# Interface edits in a minibinder for a Butyrivibrio sporulation protein

The target was a sporulation protein from Butyrivibrio, possibly a single domain of it. Its site consisted of several β-strands and the adjoining loops, where hydrophobic and charged side chains lay beside accessible backbone groups. A 93-residue minibinder faced this surface with helix 3, helix 4 and the loop between them.

Target sequence: MKEFSPIITIHGNKELYIENFKKIYELRNELVKIMTDESIVNIKGNNLYVEYMNDSDIKIIGNLSEVKLSEV

Starting binder: MKLEEVIKEMEKILKEAVEEEKGKNEKVREFLEELIKEIKKGKSLEDLEEILKKAIIYASENGLISFLFSKDPNIKLNKVLSKLYEIIAEVEQ

Co-folded model of the target and the binder:
């Protein structure tokens, strides 16, 4: 079964939304790491929180300072 | 750290959070109590990760997510989930 590609949407430096994520690796106020089929999304900032989540989608809000994609 | 030790540490953190929520937010307390039951059924670290993911989804769907946005930096629910993910990450390292 094929997985859908992740879609990452960033609004300003306050909101980050990921469609088709797989796992949460880290969930700290200053560091969030989300695994997708293509990459690990590394989110740095402060006051980072999950605003919304379902089986495939996650929305992080807070003050974003860095978004980095690294190999799985 | 072995799976049993991971579950015991997660349970300890969750039980402390349950005591803190008694008499304050009964829906959050019930959520935490159910999470304790679910993690004790975990058969692997992957099970525990999936259990945590499902718990956050439930919180999002049931209006419990607002505890992730508290103005108080010591907010219990978000810190609890953050600590649980830290424990799992340390064992996988």
């Amino acid at each position: 079964m094929k997985e859908f590609s992740p879609i990452i949407t960033i609004h300003g430096n306050k909101e980050l939304y990921i469609e088709n994520f797989k796992k949460i690796y880290e969930l700290r106020n200053e560091l969030v790491k989300i695994m997708t089929d293509e990459s690990i999304v590394n989110i740095k900032g402060n006051n980072l929180y999950v605003e919304y989540m379902n089986d495939s989608d996650i929305k992080i809000i807070g003050n974003l300072s860095e978004v980095k994609l690294s190999e799985v | 750290m072995k799976l049993e030790e991971v579950i015991k540490e997660m349970e300890k953190i969750l039980k402390e959070a349950v005591e803190e929520e008694k008499g304050k937010n009964e829906k959050v307390r019930e959520f935490l109590e159910e999470l304790i039951k679910e993690i004790k059924k975990g058969k692997s670290l992957e099970d525990l990760e999936e259990i945590l993911k499902k718990a956050i989804i439930y919180a999002s769907e049931n209006g419990l997510i607002s505890f992730l946005f508290s103005k108080d930096p010591n907010i219990k629910l978000n810190k609890v989930l953050s600590k649980l993910y830290e424990i799992i990450a340390e064992v996988e390292q």

All structures and binding effects were computed, not measured, and may be mistaken. Each variant was compared with the parent, the best design up to that point. Edited residues always belong to the binder.

## Helix 3 and the adjoining loop

The binding prediction for Pro73→Tyr was a large loss. This loop proline had no stable target contact, yet the variant could not be docked reliably. The rigid ring may have shaped the loop, but the contacts offered no explanation.

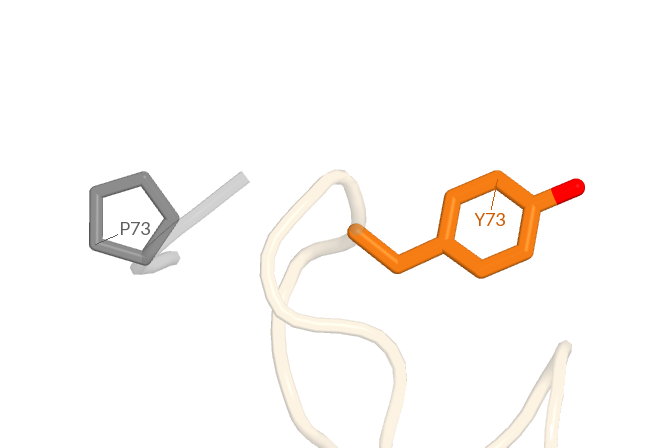
Pro73→Tyr overlaid on the parent's pose, with the old side chain gray and the new one orange; target residues, blue in these close-ups, are too distant to appear. Only one of the repeated predictions is pictured each time, with dashes for its possible hydrogen bonds; a bond that most other predictions lack is treated as absent in the text.

Following Glu46→Asp + Ile57→Thr, the binder was predicted to bind less tightly. Both edits lay in helix 3. Ile57 had rested against target Met53, Asn54 and Asp55, whereas the smaller, polar threonine reached only Asn54. Asp46 lost a marginal contact with target Lys23, and binder Ser60 lost its hydrogen bond to the backbone of target Met53.

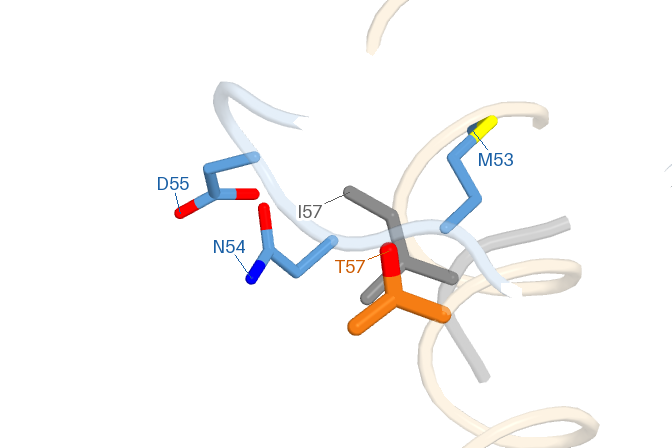
Ile57→Thr beside target Met53, Asn54 and Asp55.

For Ser60→Phe + Ser70→Tyr, computed binding strength shrank sharply, and no dependable complex emerged. Phenylalanine could not replace the hydrogen bond from the Ser60 hydroxyl and may have crowded the site. Ser70, in the loop, had made no lasting contact, but its edit could not be excluded as a cause.

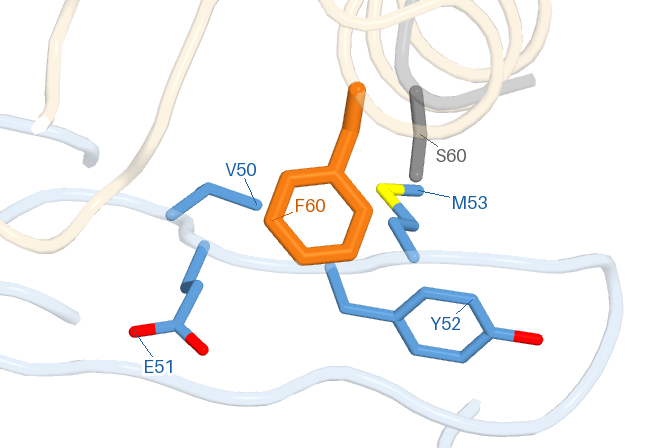
Ser60→Phe overlaid on the parent's pose, near target Val50, Glu51, Tyr52 and Met53.

## Helix 4 and the facing strand

With Tyr85→Phe, predicted binding suffered greatly. Tyr85 had lain against target Ile24 and Leu27, and removing just its hydroxyl left the binder's placement uncertain. Those hydrophobic contacts did not explain the loss.

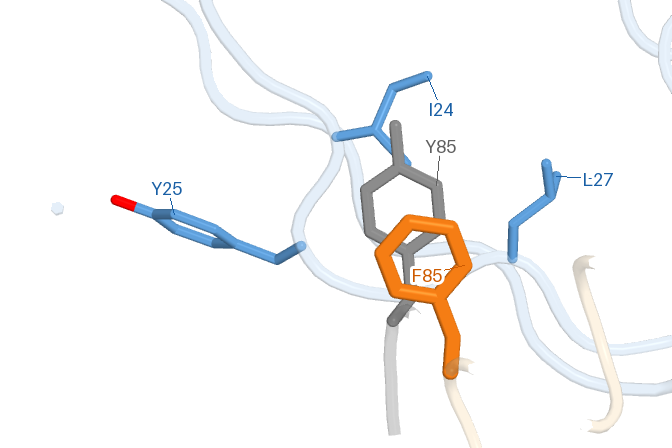
Tyr85→Phe beside target Ile24, Tyr25 and Leu27.

Between the parent and Glu86→Ala, neither was clearly the better predicted binder. Alanine gave up a salt bridge with target Arg28, suggesting that this ion pair contributed little. The parent was retained.

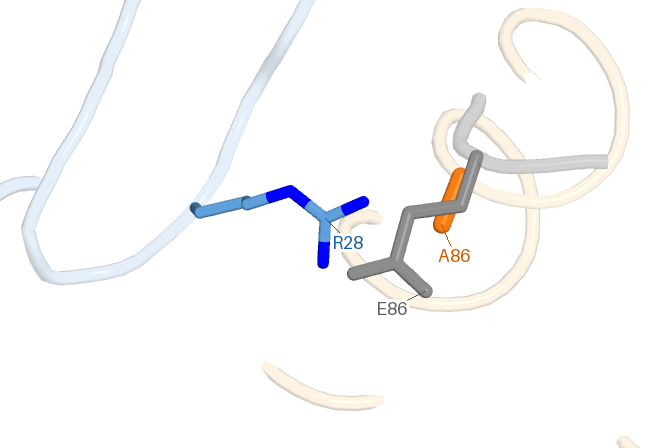
Glu86→Ala opposite target Arg28.

Asn78→Ile + Ser82→Thr + Tyr85→Trp was computed to be a large loss. The original residues had touched target Tyr49, hydrogen-bonded to the backbone of target Leu27, and covered target Ile24 and Leu27, respectively. The variant had no reliable binding geometry, and the effects of its branched or bulkier side chains could not be separated.

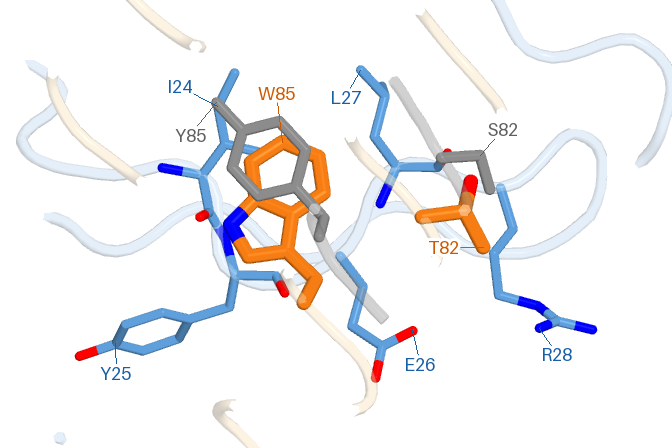
Tyr85→Trp and Ser82→Thr overlaid on the parent's pose, along target Ile24 to Arg28.

After Glu49→Gln + Asn78→Gln + Tyr85→Phe, the binder was expected to bind more tightly, and it became the parent. In helix 3, Glu49 had only grazed target Lys23; Gln49 lay against it and hydrogen-bonded to the backbone of target Ile24. Gln78 kept the contact with target Tyr49 and added hydrogen bonds to target Asn29 and the backbone of Leu27 and Leu48, plausibly through its longer reach. Phe85 still covered target Ile24 and Leu27. Its earlier failure alone suggested that the glutamines, singly or together, supplied the gain.

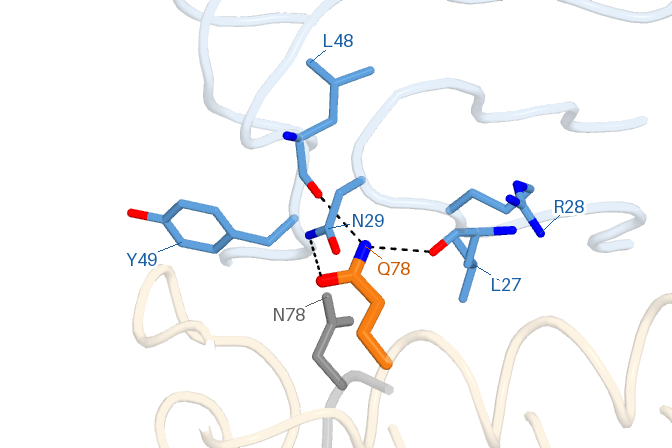
Asn78→Gln among target Leu27, Asn29, Leu48 and Tyr49.

## The loop and its flanking helices

For Phe69→His + Ala89→Ile, modelled binding strength declined. Loop residue Phe69 had spanned target Leu27, Tyr49 and Val50, while the more polar histidine touched Tyr49 and Ile61. In helix 4, Ile89 met target Tyr25 as alanine had. Poorer coverage of the hydrophobic patch was a possible cause.

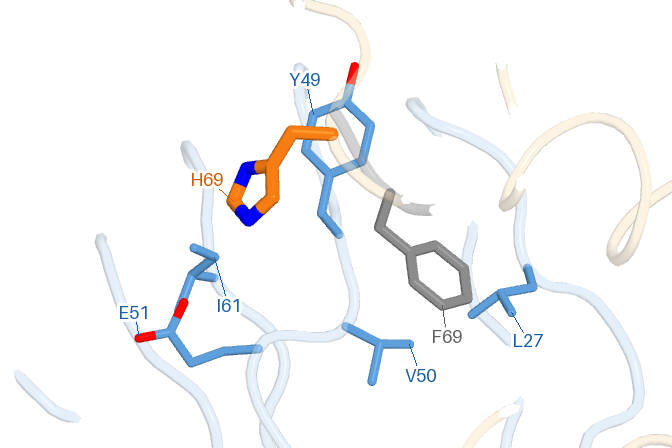
Phe69→His near target Leu27, Tyr49, Val50 and Ile61.

Predicted binding deteriorated markedly with Ile57→Val + Ser60→Leu + Phe85→Met, and no trustworthy pose was found. The edits shortened a side chain lying on target Met53 to Asp55, enlarged one that brushed target Tyr52 and Met53, and removed the ring over target Ile24 and Leu27. Any of them could have been responsible.

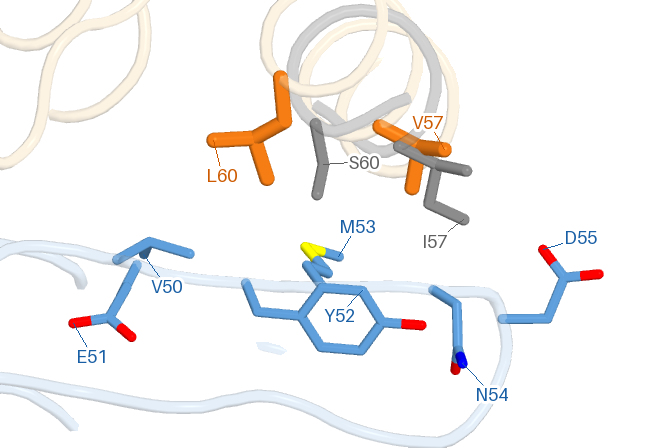
Ile57→Val and Ser60→Leu beside target Val50 to Asp55.

Of the parent and Ile75→Lys, the variant was the better predicted binder and was carried forward. Neither side chain at this loop position touched the target consistently, so contacts did not account for the gain. Lysine may simply have suited an exposed position better.

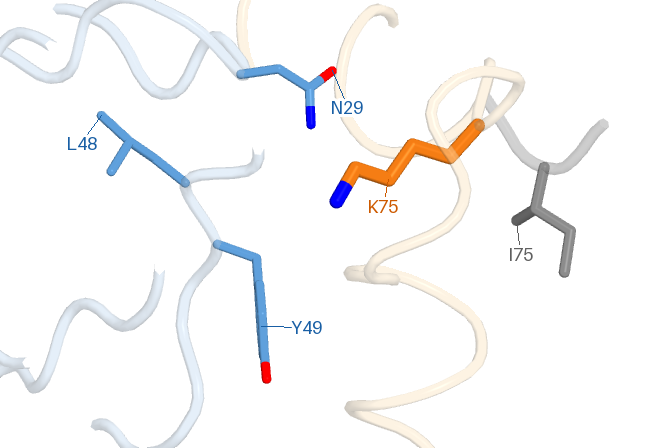
Ile75→Lys, with target Asn29, Leu48 and Tyr49.

The computed result for Gln49→Tyr was a loss. Tyrosine kept the contact with target Lys23 and the backbone hydrogen bond to Ile24, and also leaned on Ile24. However, binder Lys53 shifted from target Lys22 and Met53 toward Asp55, and binder Glu50 approached that like-charged aspartate. The ring may have displaced helix 3.

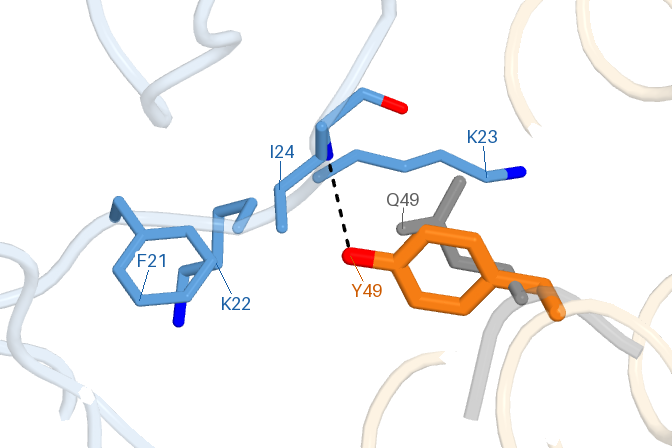
Gln49→Tyr beside target Phe21, Lys22, Lys23 and Ile24.

Following Phe69→Ile + Ser70→Asn, the binder was predicted to bind far less tightly. Ile69 retained target Tyr49 but lost Leu27 and Val50, while position 70 remained peripheral. Binder Lys71 also left target Tyr49, suggesting a less well seated loop.

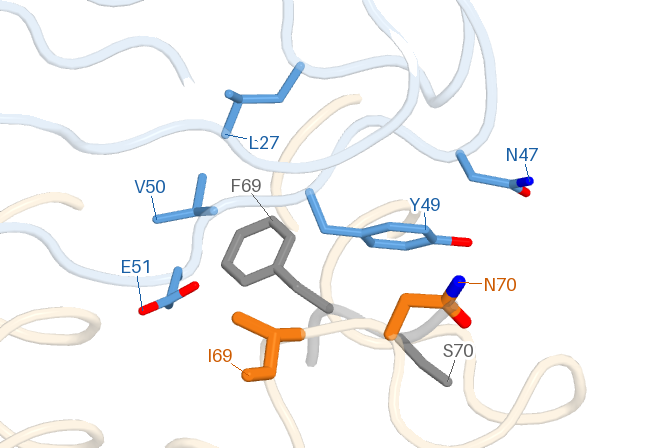
Phe69→Ile and Ser70→Asn near target Leu27, Tyr49 and Val50.

For Lys75→Glu + Ser82→Asp, expected binding strength fell steeply. Asp82 preserved the serine's hydrogen bond to the backbone of target Leu27 but brought negative charge close to target Glu26, a likely penalty. Glu75 only skimmed target Asn29, although it also removed the previously beneficial lysine.

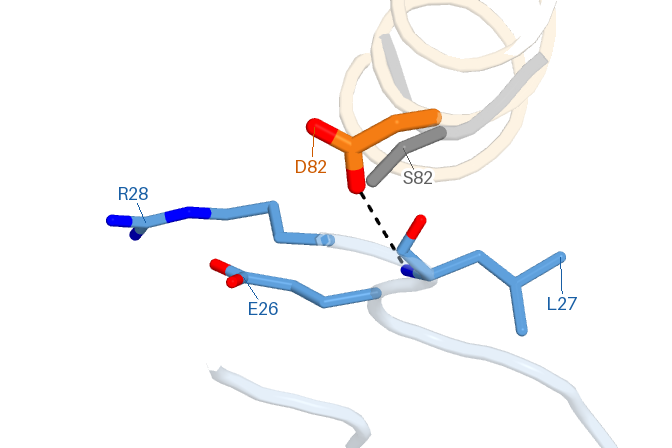
Ser82→Asp beside target Glu26, Leu27 and Arg28.

With Glu46→Pro + Phe69→Leu, modelled binding suffered. Proline removed the salt bridge that Glu46 made with target Lys23 in this parent and may have strained helix 3. Leu69 scarcely reached target Tyr49, again covering less of the patch than phenylalanine.

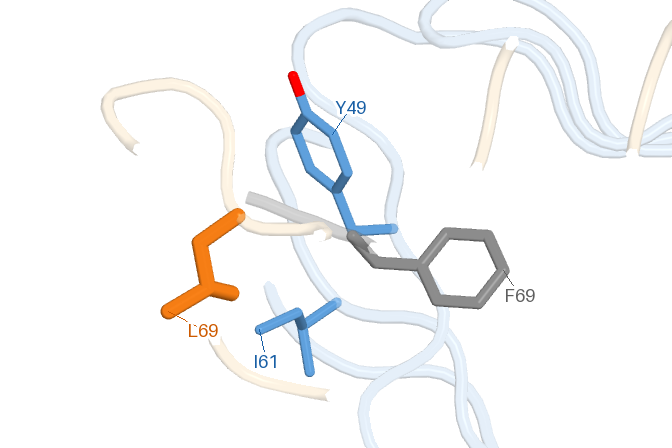
Phe69→Leu near target Tyr49 and Ile61, with the parent overlaid on the variant's pose.

Against Ile57→Arg + Ile65→Trp + Ser70→Thr, the parent was by far the better predicted binder. Arg57, like threonine earlier, touched only target Asn54. In the loop, Trp65 kept the contacts with target Val50 and Glu51 and added a hydrogen bond to the Val50 backbone, while Thr70 stayed marginal. That bond apparently did not offset the losses, which included the bond from binder Gln78 to target Asn29.

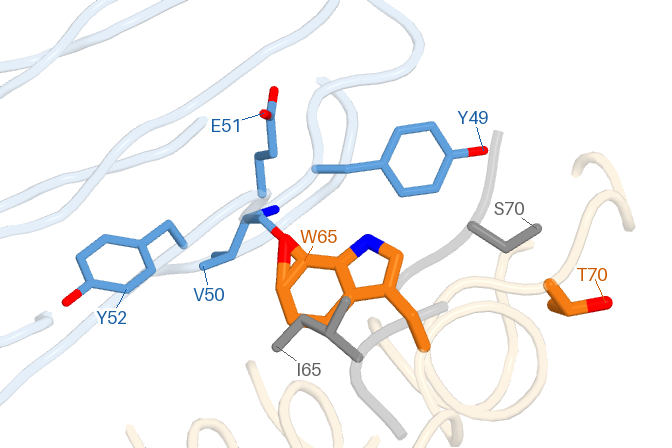
Ile65→Trp and Ser70→Thr beside target Tyr49, Val50, Glu51 and Tyr52.

## Polar and hydrophobic contacts across the site

The prediction for Lys71→Met + Gln78→Tyr was a large loss. Met71 rested on target Tyr49 as lysine had. Tyr78 still hydrogen-bonded to target Asn29 but lost Tyr49 and the backbone bonds to Leu27 and Leu48. A rigid phenol probably could not reproduce the geometry of the glutamine amide, which both donates and accepts hydrogen bonds.

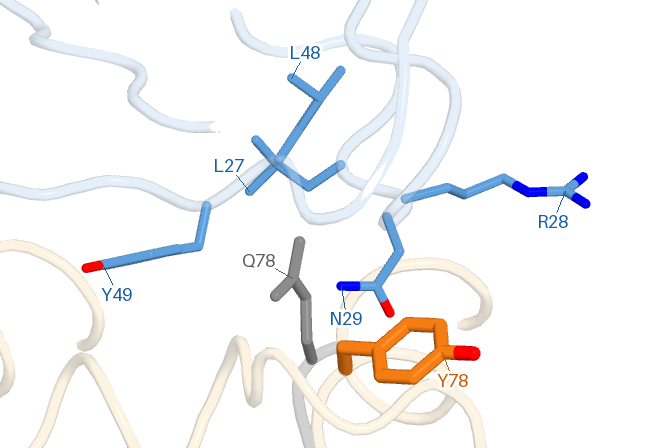
Gln78→Tyr among target Leu27, Asn29, Leu48 and Tyr49.

After Lys53→Arg + Lys75→Asp + Phe85→Trp, the binder was expected to bind much more weakly and could not be placed with confidence. Lys53 had lain on target Phe21 and Met53 and hydrogen-bonded to the Lys22 backbone. Both an acid at position 75 and Trp85 had appeared in earlier losses, so the arginine could not be singled out.

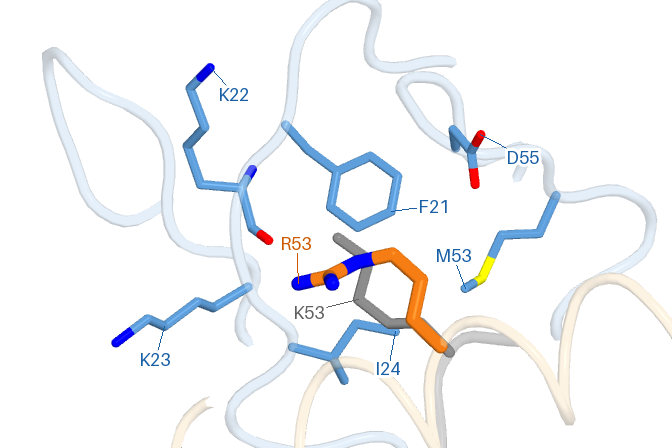
Lys53→Arg overlaid on the parent's pose, near target Phe21, Lys22, Met53 and Asp55.

For Glu86→Arg, computed binding strength dropped sharply. Arginine turned a like-charge contact with target Glu26 into a salt bridge, but came close to positively charged target Arg28. Binder Gln78 also lost its bond to target Asn29. Since alanine had been tolerated in the starting design, the harm more likely came from adding arginine than from removing glutamate.

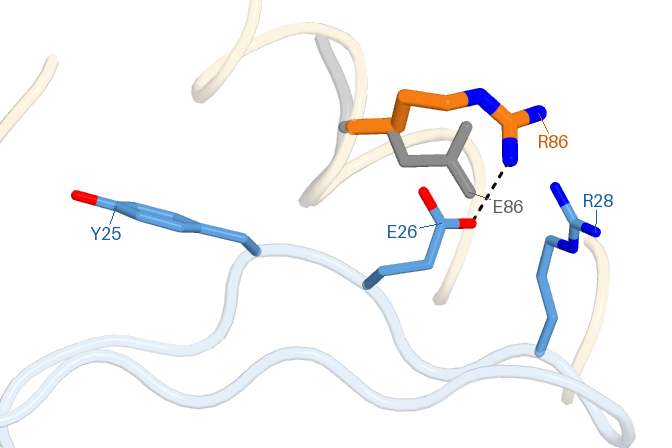
Glu86→Arg with target Tyr25, Glu26 and Arg28.

With Ile56→Val + Phe67→Pro, predicted binding improved, and both edits were kept. In helix 3, Ile56 had touched target Met53, whereas the smaller valine also met Leu27 and Val50. In the loop, Pro67 rested on target Tyr49, where Phe67 had made no stable contact. Binder Gln78 gained a hydrogen bond to the target Val50 backbone, although binder Ile57, Ile65 and Phe69 lost contacts. The binder may have settled closer, but neither edit was tested alone.

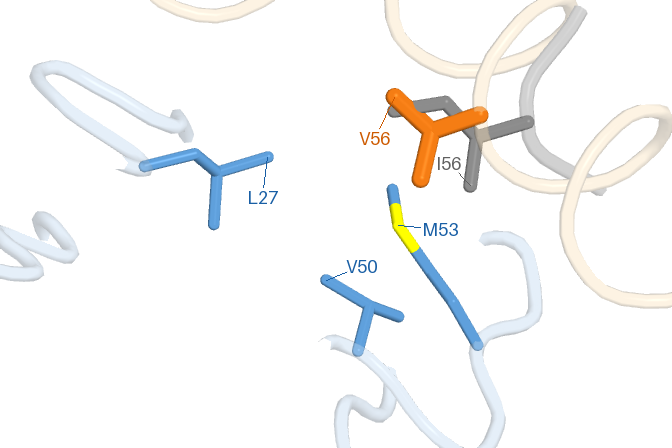
Ile56→Val against target Leu27, Val50 and Met53.

## The complete interface

The best design carried Glu49→Gln + Ile56→Val + Phe67→Pro + Ile75→Lys + Asn78→Gln + Tyr85→Phe. It was predicted to bind far better than the starting design, with a confidently modelled interface.

Final binder: MKLEEVIKEMEKILKEAVEEEKGKNEKVREFLEELIKEIKKGKSLEDLQEILKKAVIYASENGLISPLFSKDPNKKLQKVLSKLFEIIAEVEQ

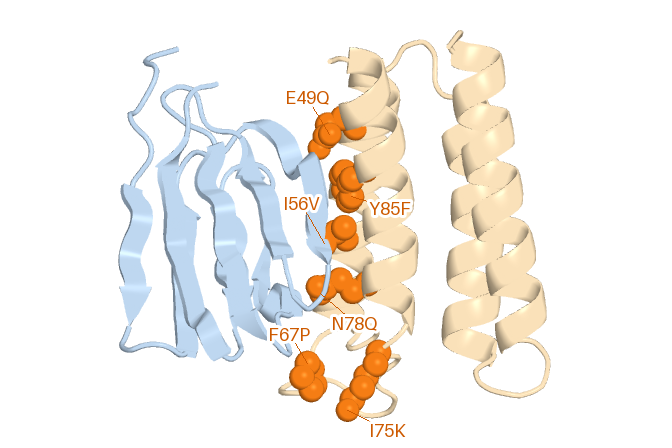
The final complex, with the target pale blue, the binder pale orange and side chains that differ from the start shown as orange spheres.

The predictions favored a binder that combined hydrogen bonds to the target's backbone with closely fitted hydrophobic side chains. Binder Gln49, Lys53, Gln78 and Ser82 supplied those bonds, so these positions appeared to need polar groups of the right reach. Binder Val56, Ile57 and Phe85 together covered target Ile24, Leu27, Val50 and Met53, although Phe85 succeeded only once the glutamines were present. In the loop, the favored residues were Pro67 against target Tyr49, the original Pro73, and Lys75. Every variant replacing Phe69 fared worse, though each carried another edit and the ring was not a main contact in the final complex.

The predictions disfavored arginine at binder position 86, near target Arg28, and tyrosine at position 49. On the weaker evidence of combined edits, they also argued against an acid at 82 near target Glu26, polar residues at 57, and bulkier side chains at 60, 78 and 85.